The target was the polyketide cyclase / dehydrase and lipid transport protein from Clostridium.

Target sequence: MSFKNSVEVNYPVEEVFKVFMRAAKRDFPKFDDKNPIGASVTKKGGTYAGKSVDMNVEVTDYKKNELYQITSVRNKLSFVSTYRFKKIDDNKCLFTLEESDSTAGIFKGINSMLQNLLFKSRIKKRFAFLVSGLEAEMKNYREMIEKNSKKS

Starting binder sequence: SDAISDSEKAYLIFESAREFTPKVPIAYQEAEENGESIKKVDEAFDKFLELMERLKNAKTKKEAREIQAEVRAVRASSN

Co-folded model of the target and the binder:
Amino acid sequence: MSFKNSVEVNYPVEEVFKVFMRAAKRDFPKFDDKNPIGASVTKKGGTYAGKSVDMNVEVTDYKKNELYQITSVRNKLSFVSTYRFKKIDDNKCLFTLEESDSTAGIFKGINSMLQNLLFKSRIKKRFAFLVSGLEAEMKNYREMIEKNSKKS
Amino acid sequence: SDAISDSEKAYLIFESAREFTPKVPIAYQEAEENGESIKKVDEAFDKFLELMERLKNAKTKKEAREIQAEVRAVRASSN
């Protein structure tokens, strides 16, 4: 089962990817810009059945200006987050987040049409917060570049 | 001053939404494996969304950082 949300961002794909990755790479203690696949971090503080259970997050796919994928594993369950960046034109990018389990059944507990609609609504709201933050960071990035080019 | 800039707030919103992405979906499967209701996982997700709305409306750096700490502490557990 997967959920997919997309939005058009009114900036060049190369800039959107750069700004996104500038933030996302901070999640990892070591991130090799030339070969980021395999970069990983352990997130602590999760609880499962009364026990603290760590979550491991790893970059599992990457293509500059096109694709950034992380896989999160906790207690042998895995969840895949795929960020896709597609050029629409010189000043517009399609930004997509696809969310899926890499093992059958993470979403089995969502077993009714009403539960599915409510879950999709929650995911969409979360995506809206993500996009709102990204677009504000894009504005800041553009203002910084414009100021630097005019100082010279 | 302690006022939070739009830039600082945008960064915290972006960071928090991105970090939360995997936590809740995994918890749904965990609840099913334990034969438990997904109600607490739904509540955790709704708590996250409430905190994000509060973060969007934060006026001070202290308020925003406290809200982000609450976001990071959201537990999607079945206990």
């Amino acid at each position: 089962m997967s959920f997919k949300n997309s939005v058009e961002v009114n900036y060049p794909v190369e800039e959107v990817f750069k700004v996104f990755m500038r933030a996302a790479k901070r999640d990892f203690p070591k991130f090799d810009d030339k070969n980021p696949i395999g970069a990983s971090v352990t997130k602590k503080g999760g609880t499962y059945a009364g026990k603290s259970v760590d979550m491991n997050v790893e970059v599992t796919d990457y293509k500059k200006n096109e694709l950034y994928q992380i896989t999160s594993v906790r207690n042998k369950l895995s969840f895949v987050s795929t960020y896709r960046f597609k050029k629409i034109d010189d000043n517009k990018c399609l930004f997509t987040l696809e969310e899926s389990d890499s093992t059958a059944g993470i979403f089995k507990g969502i077993n009714s049409m009403l539960q599915n609609l409510l879950f999709k609504s929650r995911i969409k709201k979360r995506f809206a917060f993500l996009v709102s933050g990204l677009e504000a960071e894009m504005k800041n990035y553009r203002e910084m570049i414009e100021k630097n080019s005019k100082k010279s | 001053s302690d006022a939070i800039s739009d830039s600082e707030k945008a960064y915290l919103i972006f960071e928090s939404a991105r970090e939360f992405t995997p936590k809740v979906p995994i918890a749904y499967q965990e609840a099913e494996e334990n034969g438990e209701s997904i109600k607490k996982v739904d509540e955790a997700f709704d708590k996250f969304l409430e905190l994000m709305e509060r973060l969007k409306n934060a006026k001070t750096k202290k308020e925003a950082r406290e809200i982000q700490a609450e976001v990071r502490a959201v537990r999607a557990s079945s206990n």

All structures, and all judgments of whether a swap helped, harmed or preserved binding, were computed rather than measured.

## Variant 1: I38D

For I38D, the predicted binding verdict was neutral against the starting design, which served as the reference. On the binder's second helix, Ile38 had rested against target Gly109, whereas aspartate only grazed target Gln115. Binder Glu30 gained a hydrogen bond to target Asn75. The swap was not kept.

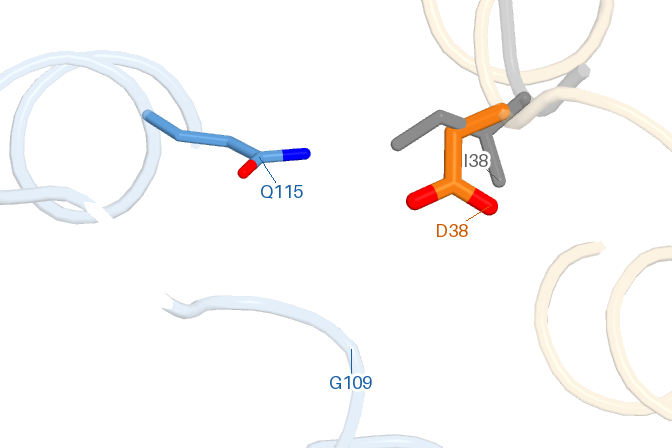
I38D near target Gly109 and Gln115, with the old side chain in gray, the new one in orange and target residues in blue. Here and below, any dashes link polar atoms that lie close in one sampled model; the text counts only contacts that most of the models share.

## Variant 2: D42E

Relative to the reference, D42E did essentially nothing to modelled binding and was set aside. The longer acid on the second helix still lay against target Arg122 but lost the salt bridge, suggesting that this ion pair was dispensable.

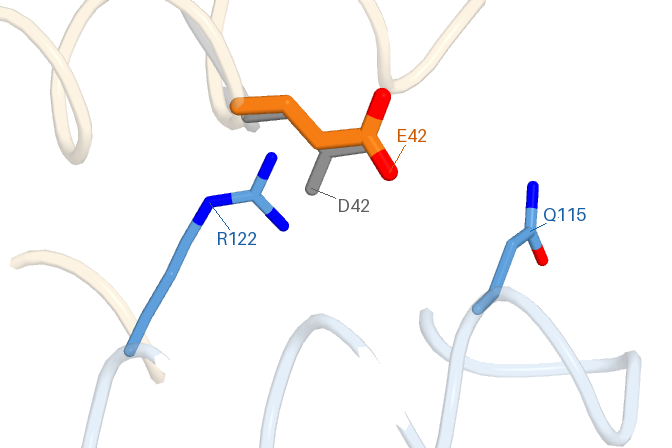
D42E with target Gln115 and Arg122.

## Variant 3: K23Y/N34G/F48P

K23Y/N34G/F48P was predicted to be detrimental to binding and was dropped. On the first helix, binder Tyr23 settled against target Gly45 and Met55, and binder Gly34 hydrogen-bonded to target Tyr48 through its backbone. On the second, Pro48 lost phenylalanine's contact with target Arg126. Proline lacks the amide hydrogen that a helix uses, making it a plausible but untested culprit.

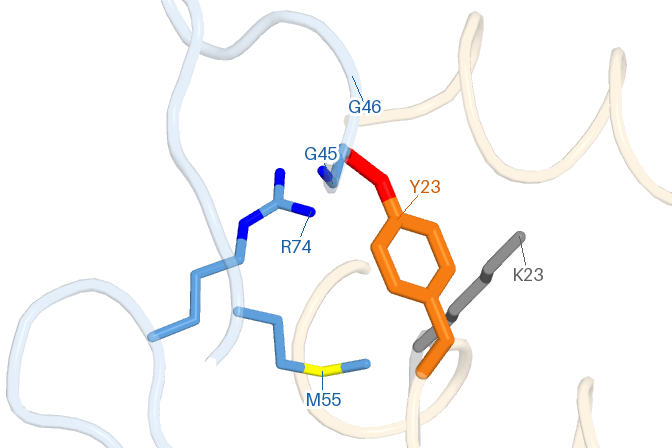
K23Y with target Gly45, Gly46, Met55 and Arg74.

## Variant 4: I38V

The computed verdict on I38V was neutral, and the reference stood. The shorter valine only brushed target Gly109 and Gln115. Since aspartate had also been tolerated, isoleucine's packing against Gly109 probably contributed little.

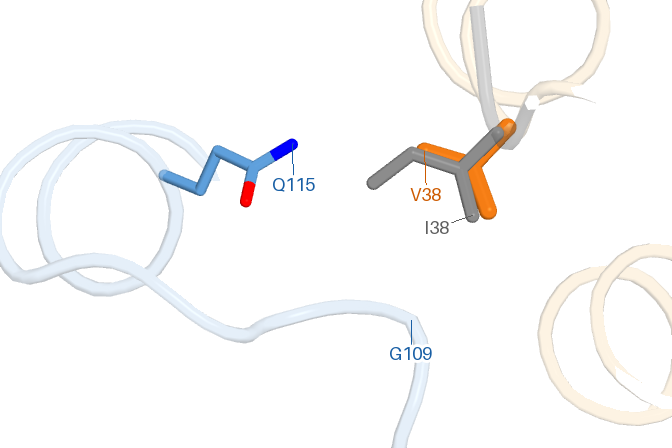
I38V beside target Gly109 and Gln115.

## Variant 5: F45P

F45P reduced predicted binding and was discarded. Binder Phe45 had reached from the second helix to target Arg122, Ile123 and Arg126, while proline scarcely met Arg122. The binder shifted, and its Thr21 lost a hydrogen bond to target Arg126. Lost contact and a distorted helix could both have contributed.

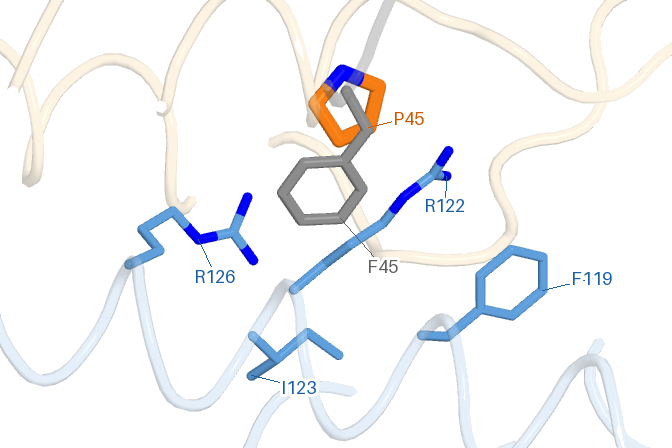
F45P with target Phe119, Arg122, Ile123 and Arg126.

## Variant 6: I13V/I26Y/E53W

For modelled binding, I13V/I26Y/E53W was neutral and was not adopted. Binder Ile26 had leaned on target Ser72, Arg74 and Phe79, and tyrosine added hydrogen bonds to the backbone of those strands. Target Phe129 gained packing from binder Trp53 but lost it at the smaller binder Val13. Gains and losses may have cancelled.

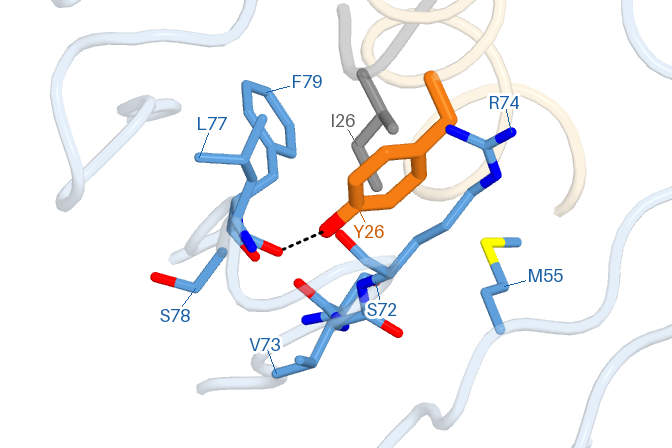
I26Y among target Met55, Ser72, Arg74, Leu77 and Phe79.

## Variant 7: Y11K/D46W/E53Y

The prediction for Y11K/D46W/E53Y was unfavorable, so the reference remained. Binder Tyr11 had packed against target Arg26 and Glu137 and hydrogen-bonded to the arginine; lysine offered only a backbone hydrogen bond to Glu137. Binder Trp46 traded a salt bridge with target Arg122 for packing, and binder position 53 still hardly reached target Phe129. Either lost polar interaction might have mattered.

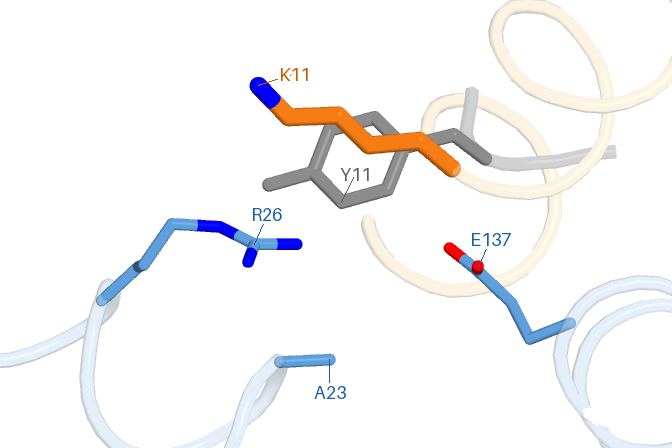
Y11K with target Ala23, Arg26 and Glu137.

## Variant 8: P25N

P25N improved predicted binding and became the reference. Asparagine preserved proline's contact with target Phe79 and added a hydrogen bond to target Glu99. Nearby, binder Gln29 gained a hydrogen bond to the backbone of target Ser78. The benefit may have come from offering a donor to an acidic side chain, from removing a proline within the first helix, or from both.

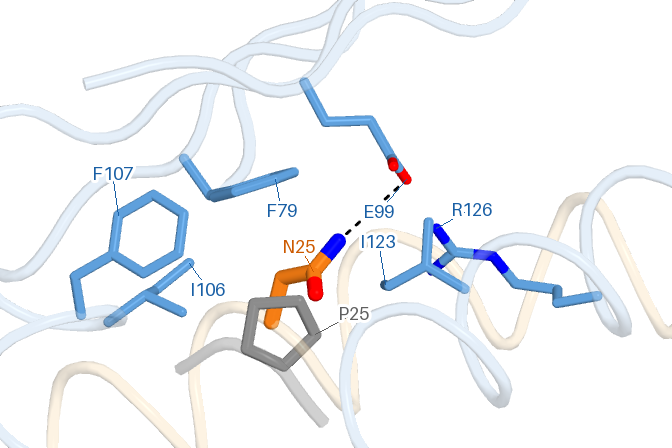
P25N with target residues including Phe79, Glu99 and Arg126.

## Variant 9: K56L

K56L was neutral for computed binding and was left behind. Lysine and leucine both lay against target Phe129, so the hydrocarbon stem of lysine apparently served as well as a fully nonpolar side chain.

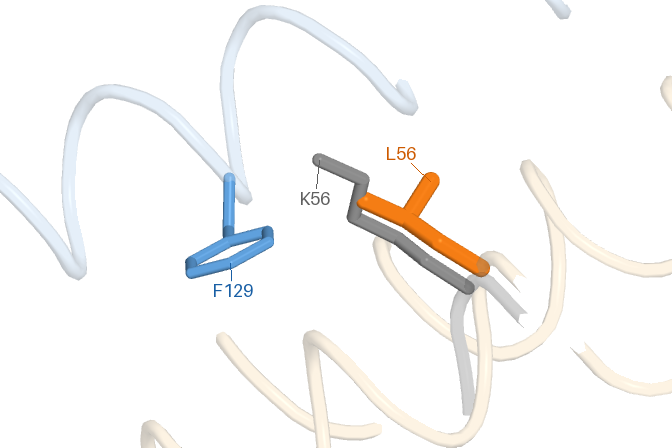
K56L beside target Phe129.

## Variant 10: I26L/D46T/R72K

For I26L/D46T/R72K, the predicted verdict was neutral, leaving the reference unchanged. Binder Leu26 covered much the same surface as isoleucine, including target Met55, Arg74 and Phe79. Binder Thr46 replaced the salt bridge to target Arg122 with a hydrogen bond, and position 72 on the binder's third helix made no lasting contact either way.

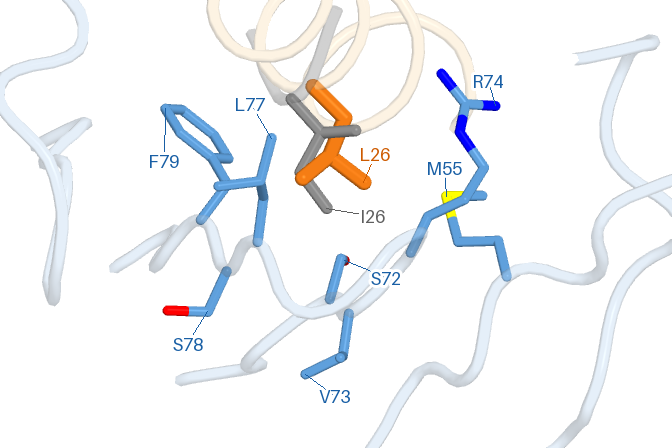
I26L among target Met55, Ser72, Arg74, Leu77 and Phe79.

## Variant 11: T21E/E30W/L49W

T21E/E30W/L49W sharply reduced predicted binding and was rejected. In the reference, binder Thr21 met target Arg126, binder Glu30 paired with target Arg74, and binder Leu49 nestled among target Arg122, Lys125, Arg126 and Phe129. The variant could not be placed reliably on the target, so no new contacts were available to explain the loss.

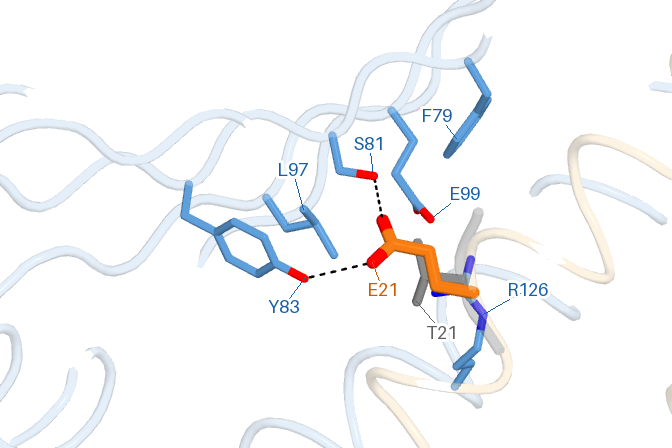
T21E with target residues including Phe79, Glu99 and Arg126.

## Variant 12: A17V

A17V was beneficial for modelled binding and joined P25N in the reference. On the first helix, alanine had contacted only target Leu130, whereas valine also reached target Arg126 and Phe129. A little more nonpolar bulk probably filled spare room against this target helix. Binder Gln29 and Glu32 also gained contact with target Phe107.

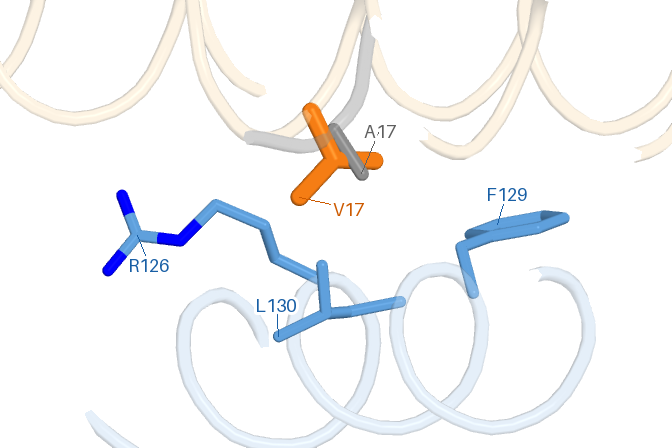
A17V with target Arg126, Phe129 and Leu130.

## Variant 13: D46Q/L49Y/N79T

The computed verdict on D46Q/L49Y/N79T was unfavorable, and the swaps were dropped. Binder Gln46 lost both packing and the salt bridge with target Arg122. Binder Tyr49 hydrogen-bonded to that arginine's backbone but gave up leucine's packing against it and target Arg126. The binder's last residue still only skimmed target Thr47, so the second-helix swaps seemed the likelier causes.

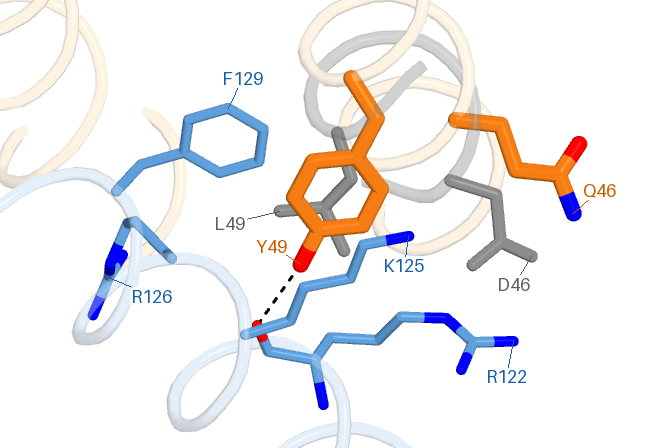
L49Y and D46Q with target Arg122, Lys125, Arg126 and Phe129.

## Variant 14: E15H

E15H left predicted binding essentially unchanged and was not kept. Binder Glu15 had sat near the like charge of target Asp27, which histidine barely reached. Removing this apparent repulsion brought no clear benefit, perhaps because it had been weak.

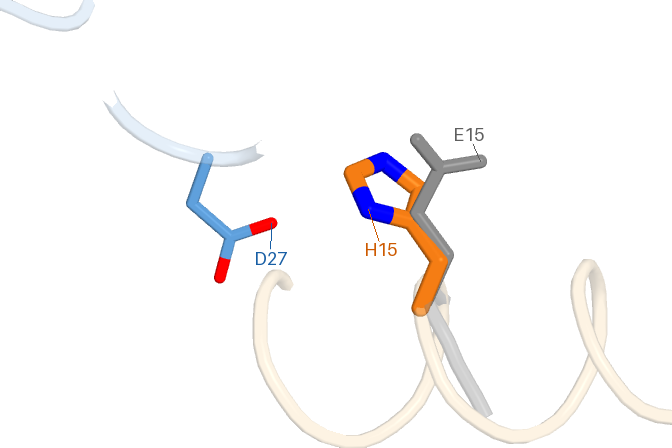
E15H beside target Asp27.

## Variant 15: E32D

For expected binding, E32D was neutral, and the reference stood. The shorter acid stayed against target Phe107 and Lys108 and formed a salt bridge with the lysine, but lost a hydrogen bond to the backbone of target Gly109. The exchange on this loop appeared roughly even.

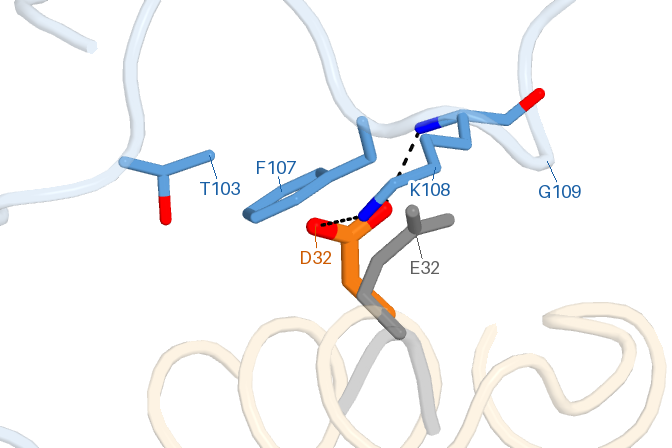
E32D with target Thr103, Phe107, Lys108 and Gly109.

## Variant 16: A10G/F14P/S78L

For A10G/F14P/S78L, the predicted verdict was favorable, and all three swaps entered the reference. Binder Phe14 had contacted target Phe20, Ala23, Leu130, Gly133 and Leu134, of which proline retained only Gly133. Binder Gly10 and Leu78, like their predecessors, made only glancing contact. Elsewhere, binder Gln29 gained packing with target Thr103, and binder Glu53 with target Phe129. The contacts did not explain the improvement, particularly as glycine and proline usually weaken helices, and no single swap could be credited.

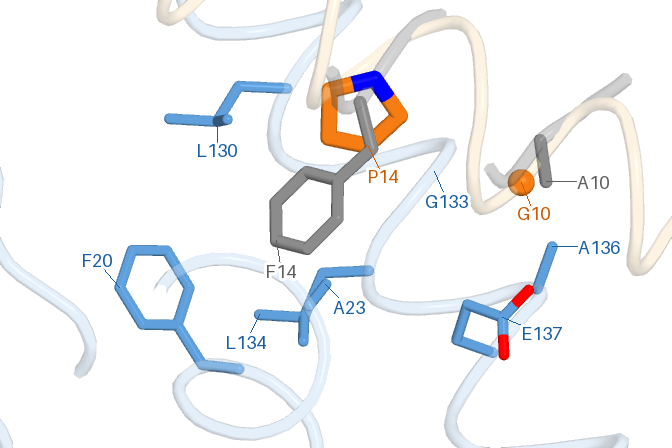
F14P and A10G with target residues including Phe20, Leu130, Gly133 and Ala136.

## Variant 17: F45E

F45E had essentially no effect on modelled binding and was not adopted. Glutamate kept contact with target Arg122 and exchanged the ring's packing against target Ile123 and Arg126 for a salt bridge with Arg126. Charge pairing may have compensated for the lost ring. Proline had offered no such compensation here and had probably strained the helix too.

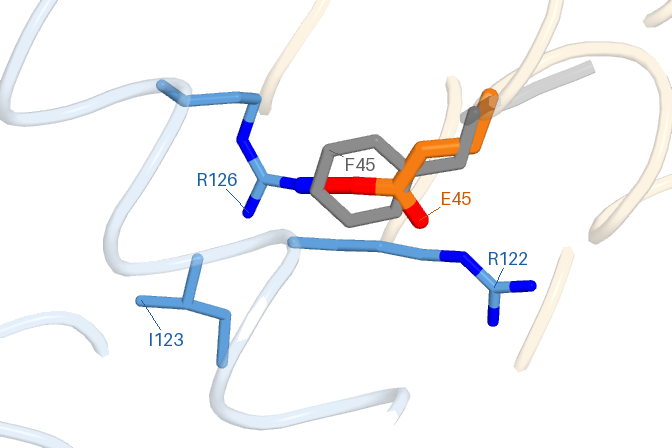
F45E with target Arg122, Ile123 and Arg126.

## Variant 18: R18V

R18V was detrimental to predicted binding and was rejected. From the first helix, binder Arg18 had formed a salt bridge with target Asp27, hydrogen-bonded to the backbone of target Ala23 and rested on target Ala24. Valine did none of this, suggesting that the site called for arginine's reach and charge.

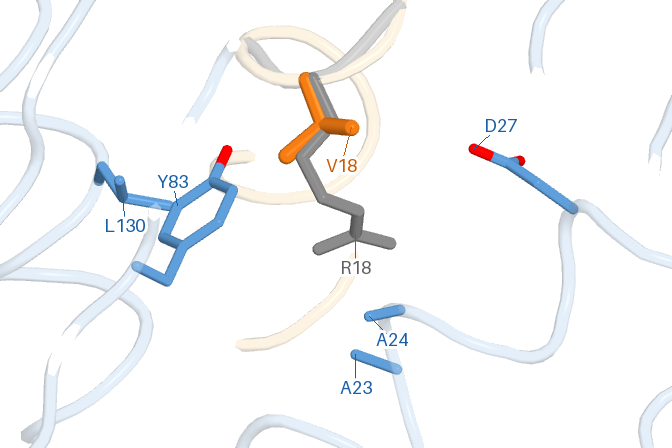
R18V with target Ala23, Ala24, Asp27, Tyr83 and Leu130.

## The resulting design

The best design was variant 16, which carried A10G/F14P/A17V/P25N/S78L and ranked far above the start in predicted binding.

Final binder sequence: SDAISDSEKGYLIPESVREFTPKVNIAYQEAEENGESIKKVDEAFDKFLELMERLKNAKTKKEAREIQAEVRAVRASLN

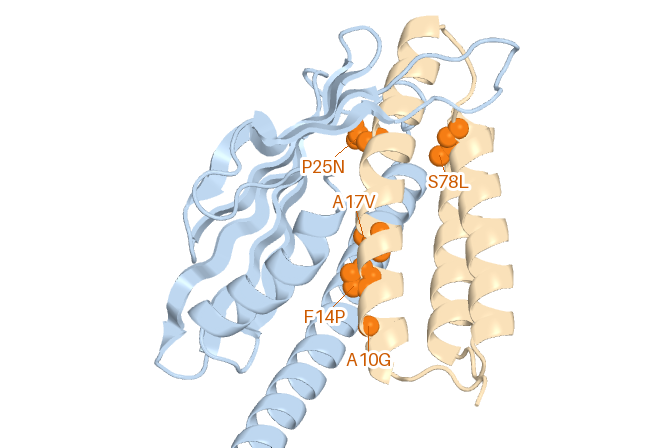
The final complex, with the target in pale blue, the binder in pale orange and side chains that differ from the start as orange spheres.

The predictions favored an interface carried by the binder's first two helices. On the first, the clearest preferences were a long, positive side chain at 18 facing target Asp27, valine over alanine at 17 against target Leu130, and asparagine over proline at 25 beside target Phe79, although its hydrogen bond to target Glu99 was absent from the final model. Gly10 and Pro14 were supported only as a set with Leu78. Bulky residues at binder position 26 covered the target's strands, and either acid at 32 suited the loop around target Lys108.

On the second helix, the models favored acidic and nonpolar side chains facing target Arg122, Arg126 and Phe129, with phenylalanine or glutamate at binder position 45 and leucine at 49. Binder positions 15, 38, 42 and 56 tolerated the swaps tried. The predictions argued directly against proline at 45 and valine at 18. Less certainly, because these swaps came with others, they discouraged proline at 48, lysine at 11 and large aromatic residues at 49.